# Side-chain changes in a minibinder against a Bacteroidales peptidase domain

## The starting design

The starting design was a 63-residue minibinder that laid a helix and two strands against a peptidase S24/S26A/S26B/S26C domain-containing protein from Bacteroidales. Every structure and binding effect described here was predicted by computation, not measured.

Target sequence: MNTIQLPNDILLSKVEAFLNEGKEVVIRARGNSMLPYIRDGKDSVVLKKCDEVSVGDIVLVSLPGRYVMHRIISSDGDSLVMMGDGNIRGTESFWRKDVIGKVIWIVREDGRHIKPGKGRLWRKLLPVRRYLLGIYRRINR

Starting binder: RERERERERERERIRENERELDRRVAEAERRGESLDREKFRVVGDGDDGDNILEIQRIQRPRR

The two are predicted to dock like this:
């Protein structure tokens, strides 16, 4: 097995290129911004370029100088807003054309494929999310 | 000067790694196969909290 290393911006630009070719790309993400749905360094996601995205979808988005993978929380025509499931504050505004892929599966360490869902309840629980995430981190330490 | 040469060597390593990834994906495609981590791993080198850690697999959609 050969391993190569790429800067994350180049790695993600390759992911974008492969998605534009119609390929599915499975990636393992780092970071806590999608807790509790996607765990840092443990879960993988299957990405696919899709013609349509809607509120609740988890998407990979190309923004100036960076790529972000978060859940769409609102839309107004072509103007979309996303927020990480593990974030209490902070959102990103973007356009439909900025979406390079949609998460169609979450892959657990044991290989199970789980649908990412729309996160309806989790989005409604935003006012108490800090507390819920604190419990989650305490249990899953 | 020394730092400039080191940065150029690093950029060349990055270009070669990108070419190698492209070669491997093209080879897998010619064979009708997916590229996966058991054959060839691609890992990220980032310092922010939302980085991609690695590409696990690249595959064609099923029909």
């Amino acid at each position: 097995m050969n391993t190569i290393q790429l800067p994350n911006d180049i790695l993600l630009s390759k992911v974008e290129a492969f998605l534009n070719e119609g390929k599915e790309v499975v990636i393992r993400a780092r970071g806590n911004s999608m807790l509790p749905y996607i765990r840092d360094g443990k879960d993988s996601v299957v990405l696919k370029k899709c013609d349509e995205v809607s509120v609740g979808d988890i998407v990979l988005v190309s923004l100036p100088g960076r790529y972000v993978m978060h859940r769409i929380i609102s839309s107004d025509g072509d103007s979309l807003v996303m927020m990480g499931d593990g974030n209490i504050r902070g959102t990103e505004s973007f356009w439909r054309k900025d979406v390079i892929g949609k998460v169609i599966w979450i892959v657990r360490e044991d290989g199970r494929h789980i649908k990412p869902g729309k996160g309806r309840l989790w989005r409604k629980l935003l006012p108490v999310r800090r507390y819920l995430l604190g419990i989650y981190r305490r249990i899953n330490r | 000067r020394e730092r400039e040469r080191e940065r150029e060597r690093e950029r060349e390593r990055i270009r070669e790694n990108e070419r190698e990834l492209d070669r491997r994906v093209a080879e897998a495609e010619r064979r009708g196969e997916s590229l996966d981590r058991e054959k060839f791993r691609v890992v990220g080198d980032g310092d922010d909290g939302d980085n991609i850690l690695e590409i696990q697999r690249i595959q064609r959609p099923r029909r």

The binder's first strand, Arg41 to Asp45, paired with the target's N-terminal backbone from Asn2 to Leu6. Its second strand, Ile52 to Gln59, ran along target Glu24 to Arg30 and turned nonpolar side chains toward target Leu11, Leu12, Val15 and Phe18. The helix also covered Phe18, and its Asp22 and Glu29 formed salt bridges with target Lys14 and Lys23, respectively.

Each variant was made from the best binder so far, called the working design. Throughout, changed residues belong to the binder and their contact partners to the target.

## Glu38Gln, Val42Ala, Gly46Asp and Gln56Glu

Val42 had packed against target Ile4, and Gln56 against Val26, Ile27 and Arg28, while Glu38 and Gly46 only grazed the target. The variant underperformed in silico. No reliable pose emerged, so lost packing at Ile4 was only one possible cause.

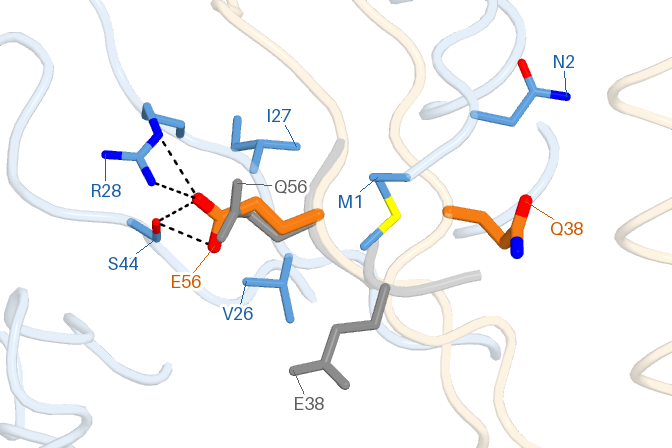
Gln56Glu and Glu38Gln with target Met1, Val26 and Arg28, showing old side chains in gray, new ones in orange and target residues in blue. Here and below, any dashes link polar atoms that lie close in one sampled model; a bond that most other predictions lack is treated as absent in the text.

## Arg37Lys, Asn51His, Ile52Thr and Ile55Phe

Arg37 had sat near target Arg28, Asn51 had hydrogen-bonded to Asn8 and Arg30, and the isoleucines had covered Leu11, Leu12, Val15 and Ile27. The result was a predicted loss. Lys37 and His51 made only glancing contacts. Phe55 additionally reached Phe18 and Val25, but Thr52 left the nonpolar patch for Arg30, which may have outweighed that extra packing.

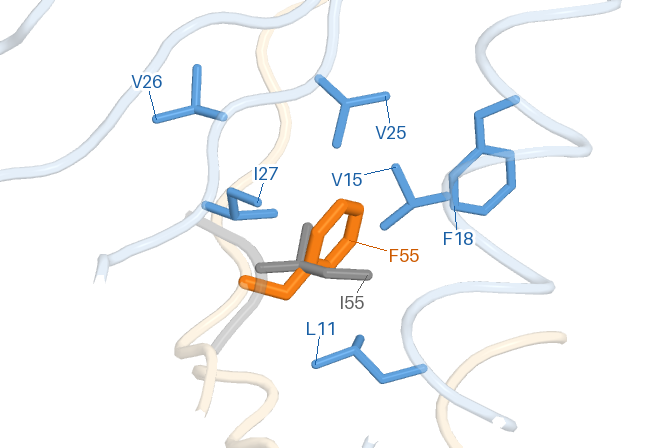
Ile55Phe with target Leu11, Val15, Phe18 and Val25.

## Asn51Leu, Ile55Ala and Arg57Ile

Asn51 had bonded to target Asn8 and Arg30, Ile55 had rested on Leu11 and Val15, and Arg57 had paired with the Val26 backbone. By the model, this variant was less likely to bind. Leu51 found Leu12, Tyr67 and Met69, but Ala55 scarcely reached the target, and Ile57 traded its backbone pairing for Phe18 and Lys23. A shifted, less well anchored second strand was a plausible cause.

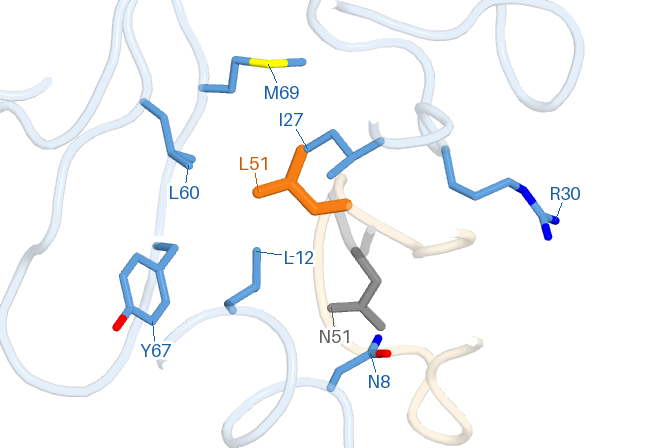
Asn51Leu with target Asn8, Leu12, Tyr67 and Met69.

## Glu29Asp, Arg37Tyr and Phe40Tyr

Glu29 had bridged to target Lys23, Arg37 had lain near Arg28, and Phe40 had covered Asn2 and Ile4. The predicted loss was large, and the binder could not be placed with confidence. A shorter acid might have missed Lys23, or a hydroxyl might have fitted poorly beside Ile4.

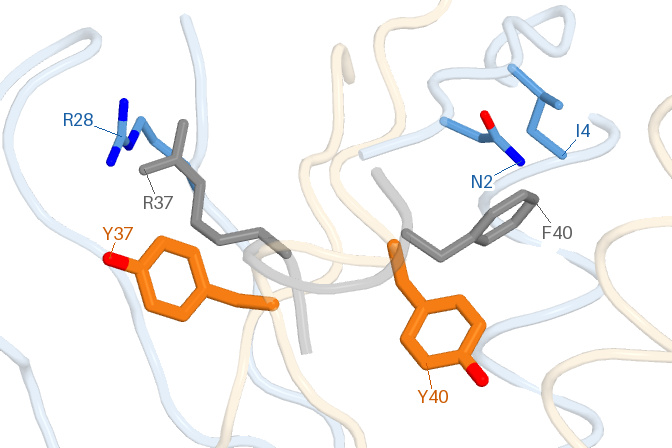
Phe40Tyr and Arg37Tyr, laid onto the earlier pose, with target Asn2, Ile4 and Arg28.

## Ile14Trp, Asn51Tyr and Leu53Thr

Ile14 had touched target Pro7, Asn51 had bonded to Asn8 and Arg30, and Leu53 had lain along Arg28 to Arg30. The variant performed about as well in silico as the working design and was not kept. Trp14 added Ile10, Tyr51 reached Val68, and both Tyr51 and Thr53 retained their backbone hydrogen bonds. The preserved pairing probably explained the tolerance.

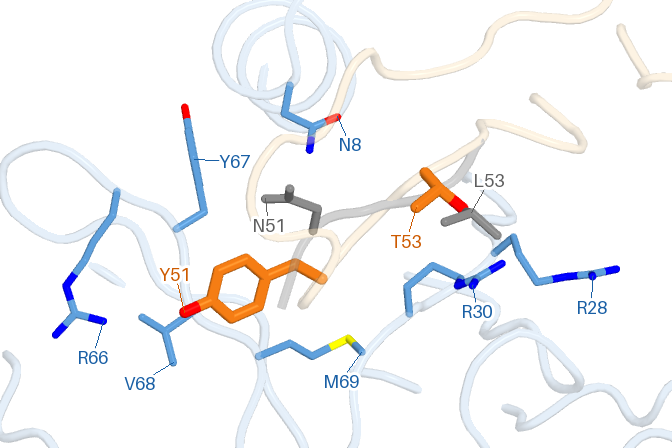
Asn51Tyr and Leu53Thr with target Arg28, Arg30 and Val68.

## Asp45Val, Ile52Asp, Leu53Tyr and Ile58Asp

Asp45 and Leu53 had paired with target Leu6 and Arg28, respectively. Ile52 had covered Leu11, Leu12 and Ile27, and Ile58 had met Phe18 and Lys23. The changes were expected to reduce affinity sharply and left no dependable pose. Burying a carboxylate costs it its surrounding water, which made the new aspartates the likeliest culprits.

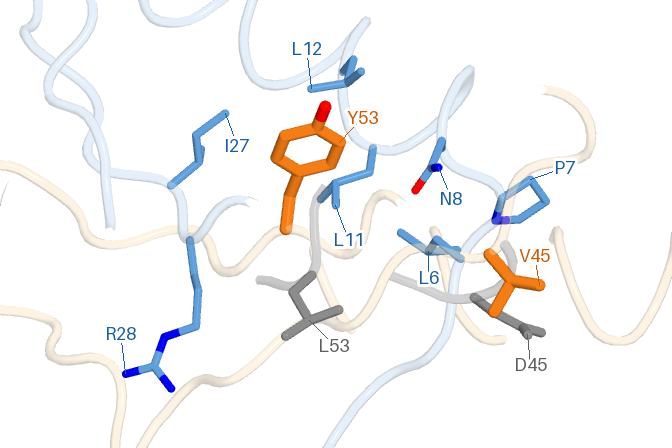
Leu53Tyr and Asp45Val with target Leu6, Asn8, Leu12 and Arg28.

## Val43Ile, Ile52Ala and Leu53Glu

Val43 had packed against target Thr3 and Gln5, Ile52 against the patch around Leu11, and Leu53 against Arg28 to Arg30. The variant underperformed badly in silico, with an uncertain pose. Stripping nonpolar bulk from neighboring second-strand positions probably mattered more than the conservative change at 43.

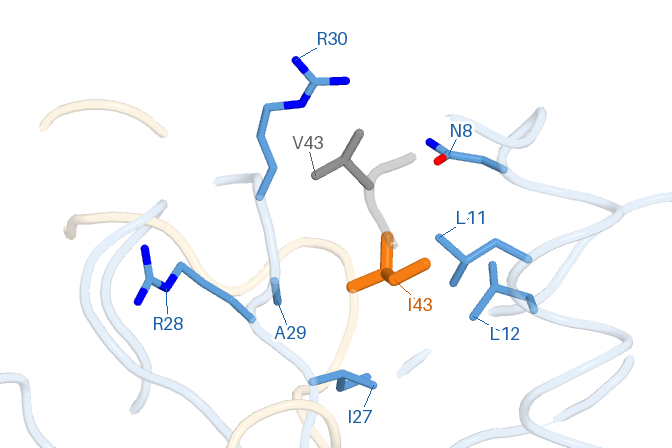
Val43Ile, laid onto the earlier pose, in a view showing target Leu11, Leu12 and Ile27.

## Glu18His, Val43Glu, Asp45Ile and Gln59Phe

Glu18 had formed a salt bridge with target Lys14, Val43 and Asp45 had flanked Gln5, and Gln59 had hydrogen-bonded to Glu24. The changes brought a predicted gain, and this variant became the working design.

His18 hydrogen-bonded to Lys14 and Glu43 to Gln5, Ile45 extended the backbone pairing to Asn8, and Phe59 stayed against Glu24. Isoleucine favors strands more than aspartate does, so a firmer first strand may have helped, although no change was isolated. The second strand also settled differently: binder Ile52 now met target Asn8 and Arg30, while binder Leu53 faced target Leu11, Leu12 and Ala29.

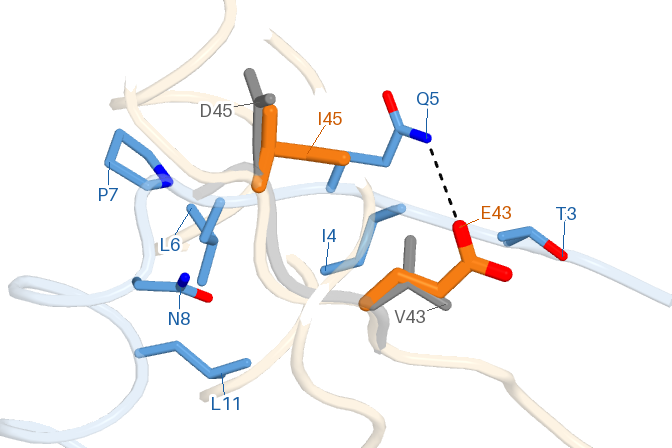
Val43Glu and Asp45Ile with target Thr3, Gln5, Leu6 and Asn8.

## Glu29Arg, Ile55Ala and Gln56Glu

Glu29 had bridged to target Lys23, Ile55 had covered Leu11, Val15 and Val25, and Gln56 had hydrogen-bonded to Ser44. The model judged the variant far less likely to bind and gave no trustworthy pose. Repulsion from Lys23 and a gap left by alanine could both have contributed.

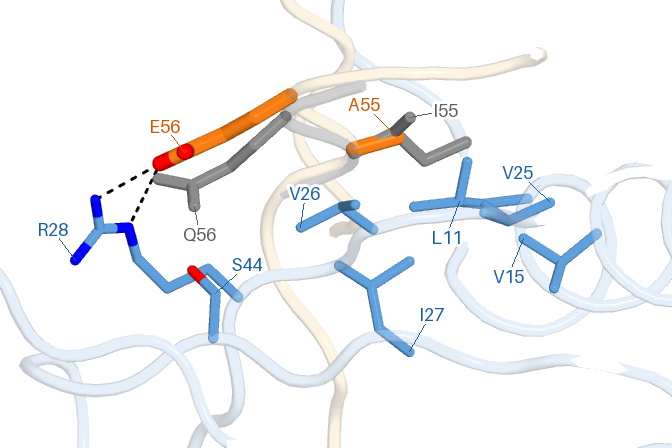
Gln56Glu and Ile55Ala with target Leu11, Val15, Arg28 and Ser44.

## Arg41Glu, Leu53Thr and Phe59Met

Arg41 had lain against target Met1 and Thr3, Leu53 against Leu11, Leu12 and Ala29, and Phe59 against Glu24. A large predicted loss followed, without a settled pose. Threonine had been tolerated at 53 earlier, but it may have been too small and polar now that this position faced the leucines. The charge reversal at 41 was another candidate.

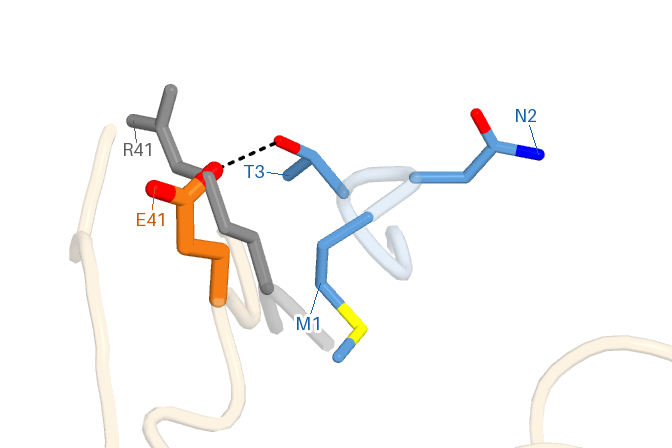
Arg41Glu with target Met1, Asn2 and Thr3.

## Ile52Leu, Ile55Ala, Gln56Glu and Arg57Ile

Ile52 had contacted target Asn8 and Arg30, Ile55 the patch around Val15, Gln56 Val26, Arg28 and Ser44, and Arg57 Val26. The changes were expected to reduce affinity greatly. Leu52 and Ile57 lost their backbone bonds, Ala55 packed only against Leu11 and Ile27, and Glu56 kept just its backbone pairing. The second strand appeared to have loosened along much of its length.

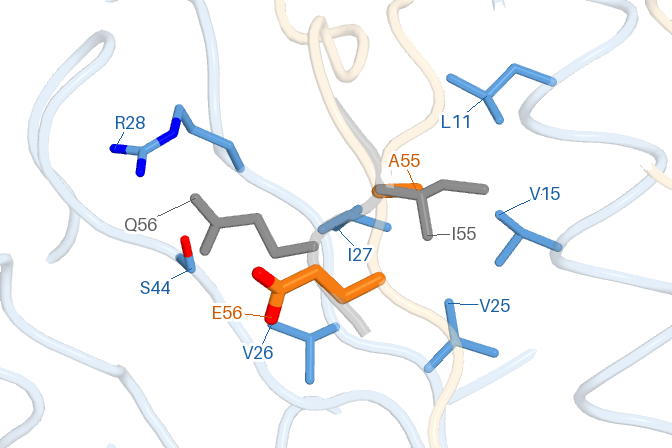
Ile55Ala and Gln56Glu with target Leu11, Val26, Ile27 and Ser44.

## Leu21Asn, Val42Ser, Leu53Ile and Ile58Pro

Leu21 and Ile58 had shared target Phe18, Val42 had covered Ile4 and Leu11, and Leu53 had faced Leu11 and Leu12. The variant fell far short in silico and could not be placed reliably. Polar replacements probably weakened the nonpolar packing, and proline, which lacks an amide hydrogen, may have distorted the strand.

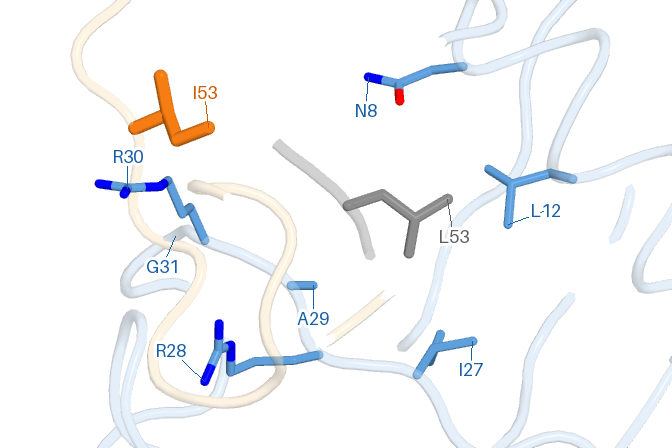
Leu53Ile, laid onto the earlier pose, with target Leu12, Ile27 and Ala29.

## Arg41Leu, Ile45Leu and Leu53Phe

Arg41 had touched target Met1 and Thr3, Ile45 had rested on Gln5, and Leu53 had covered Leu11, Leu12 and Ala29. The outcome was a steep predicted loss. Backbone pairing survived and Leu45 added packing against Leu6, but Leu41 lost its side-chain contacts and Phe53 exchanged Leu11 for Ile27. These modest differences did not readily explain so large an effect.

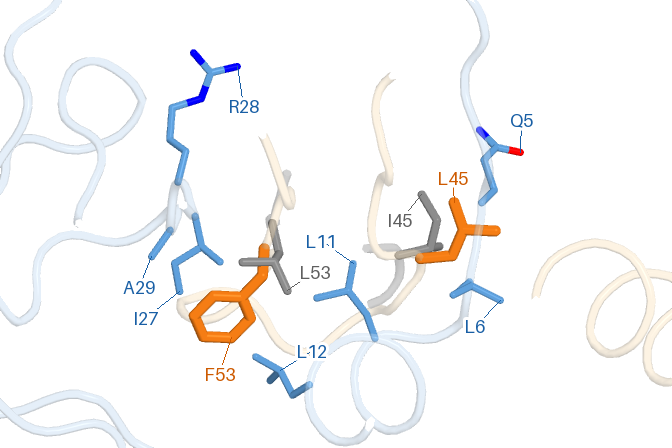
Leu53Phe and Ile45Leu with target Gln5, Leu6, Leu12 and Ile27.

## Glu38Asp, Val42Ala, Ile52Tyr and Ile58Leu

Glu38 had no steady partner, whereas Val42 had met target Ile4 and Leu11, Ile52 had met Asn8 and Arg30, and Ile58 had met Phe18, Lys23 and Val25. By the model, binding became much less likely, and the pose was unresolved. Alanine may have underfilled its site, or the new shapes at 52 and 58 may have fitted poorly.

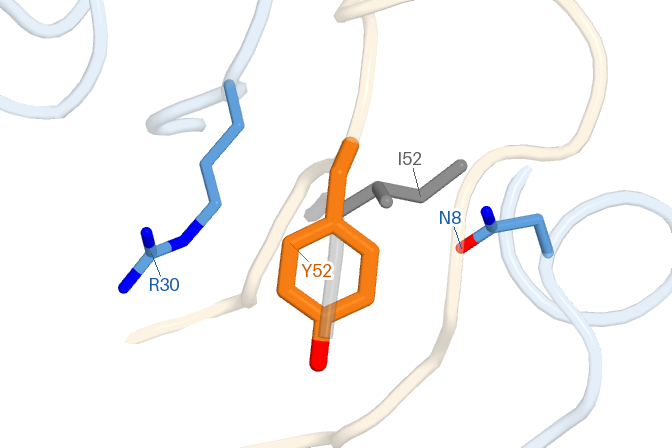
Ile52Tyr, laid onto the earlier pose, with target Asn8 and Arg30.

## Asp22Arg, Leu53Tyr, Arg57Ala and Pro61Asp

Asp22 had bridged to target Lys14, Leu53 had faced Leu11 and Leu12, and Arg57 and Pro61 had touched Val26 and Glu24, respectively. The variant underperformed severely in silico, with no credible placement. Arginine near Lys14 and aspartate near Glu24 would both bring like charges together, and tyrosine may have crowded the leucines.

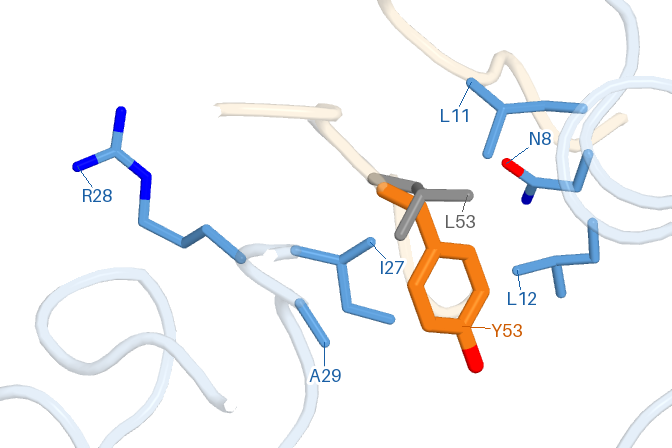
Leu53Tyr with target Leu11, Leu12, Ile27 and Ala29.

## Glu43Asp, Gly46Ser and Asn51Asp

Glu43 had packed against target Thr3 and hydrogen-bonded to Gln5, while Gly46 and Asn51 only brushed the target. The changes were expected to reduce affinity markedly. Asp43 kept only its backbone bonds, and binder Ile52 lost its hold on target Asn8 and Arg30. Aspartate's short reach and poor strand propensity, perhaps with an altered loop, offered an explanation.

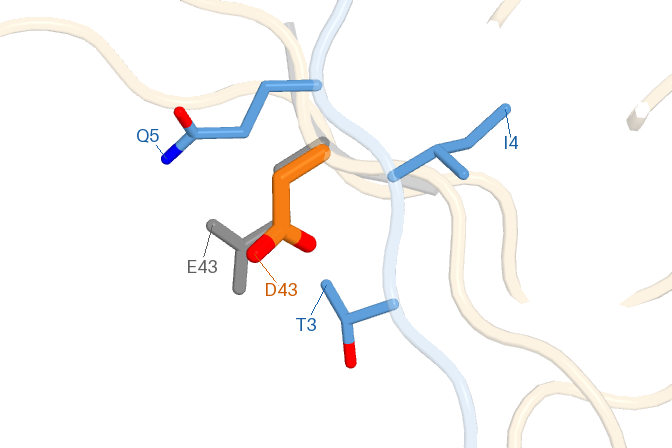
Glu43Asp with target Thr3, Ile4 and Gln5.

## Lys39Tyr, Glu54Arg and Ile55Val

Lys39 had grazed target Asn2, Glu54 had formed a salt bridge with Arg28, and Ile55 had covered Leu11, Val15 and Val25. The predicted loss was large, and no reliable pose remained. Turning attraction to Arg28 into repulsion was a likely cause, though the smaller valine may have contributed.

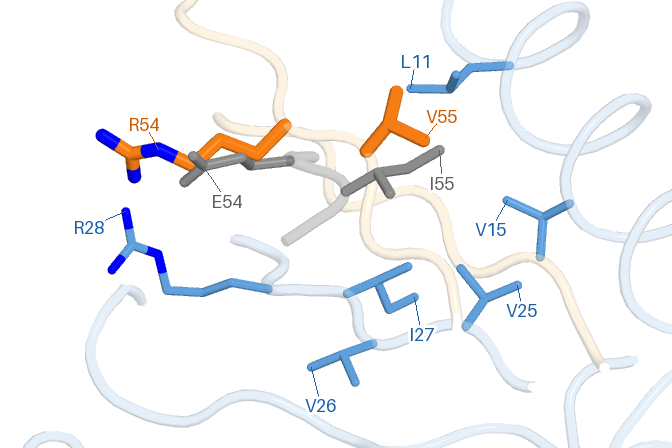
Ile55Val and Glu54Arg, laid onto the earlier pose, with target Leu11, Val15 and Arg28.

## Ile14Thr, Glu43Tyr and Ile45Tyr

Ile14 had rested on target Pro7, Glu43 had contacted Thr3 and Gln5, and Ile45 had packed against Gln5. The variant outperformed the working design in silico and replaced it.

Tyr45 spread across Gln5, Leu6 and Pro7. Tyr43 kept Thr3 and its backbone pairing but gave up the hydrogen bond to Gln5, which binder Asn51 now supplied. Thr14 made only light contact. Broad aromatic rings probably covered the target's strand better, although the changes were not tested separately.

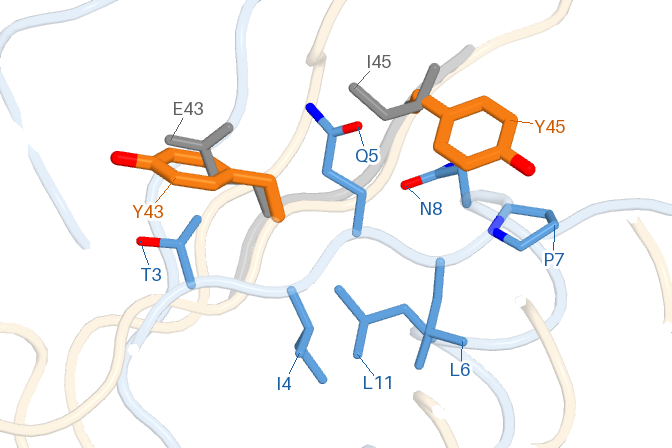
Ile45Tyr and Glu43Tyr with target Thr3, Gln5, Leu6 and Pro7.

## The final design

The best design carried Ile14Thr, Glu18His, Val43Tyr, Asp45Tyr and Gln59Phe relative to the start. By the model it was far more likely to bind than the starting design, and its interface was predicted with confidence.

Final binder: RERERERERERERTRENHRELDRRVAEAERRGESLDREKFRVYGYGDDGDNILEIQRIFRPRR

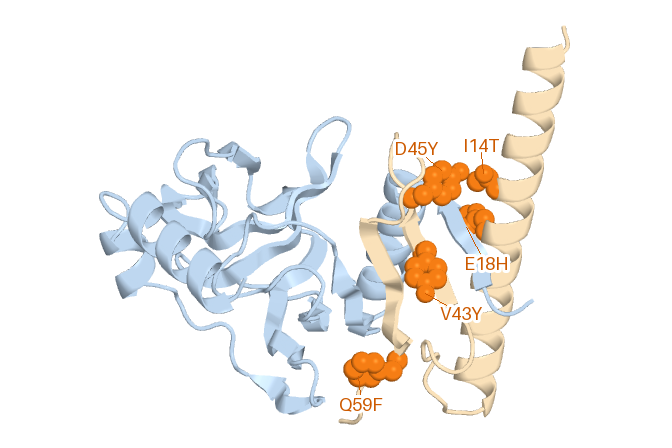
The final complex, with the target in pale blue, the binder in pale orange and side chains that differ from the start as orange spheres.

## What the target wants from a binder

The predictions favored backbone pairing along target Asn2 to Asn8 and Glu24 to Arg30. Both gains included changes at binder positions 43 and 45, where the tyrosine pair fared best. Between the paired strands, the target's nonpolar surface was best served by aliphatic binder residues: Leu21, Val42, Leu53, Ile55 and Ile58, with Ile52 alongside. Around them, the favored designs kept binder Asp22, Glu29 and Glu54 opposite target Lys14, Lys23 and Arg28, as well as binder Arg41 against target Thr3 and binder Gln56 bonded to target Ser44. Binder position 14 accepted varied side chains.

The predictions disfavored variants that reversed those charges, shrank 42 or 55, replaced the isoleucines at 52 or 58, or placed an aromatic ring at 53, aspartate at 43 or glutamate at 56. Because every variant combined several changes, these preferences remain inferences about individual positions.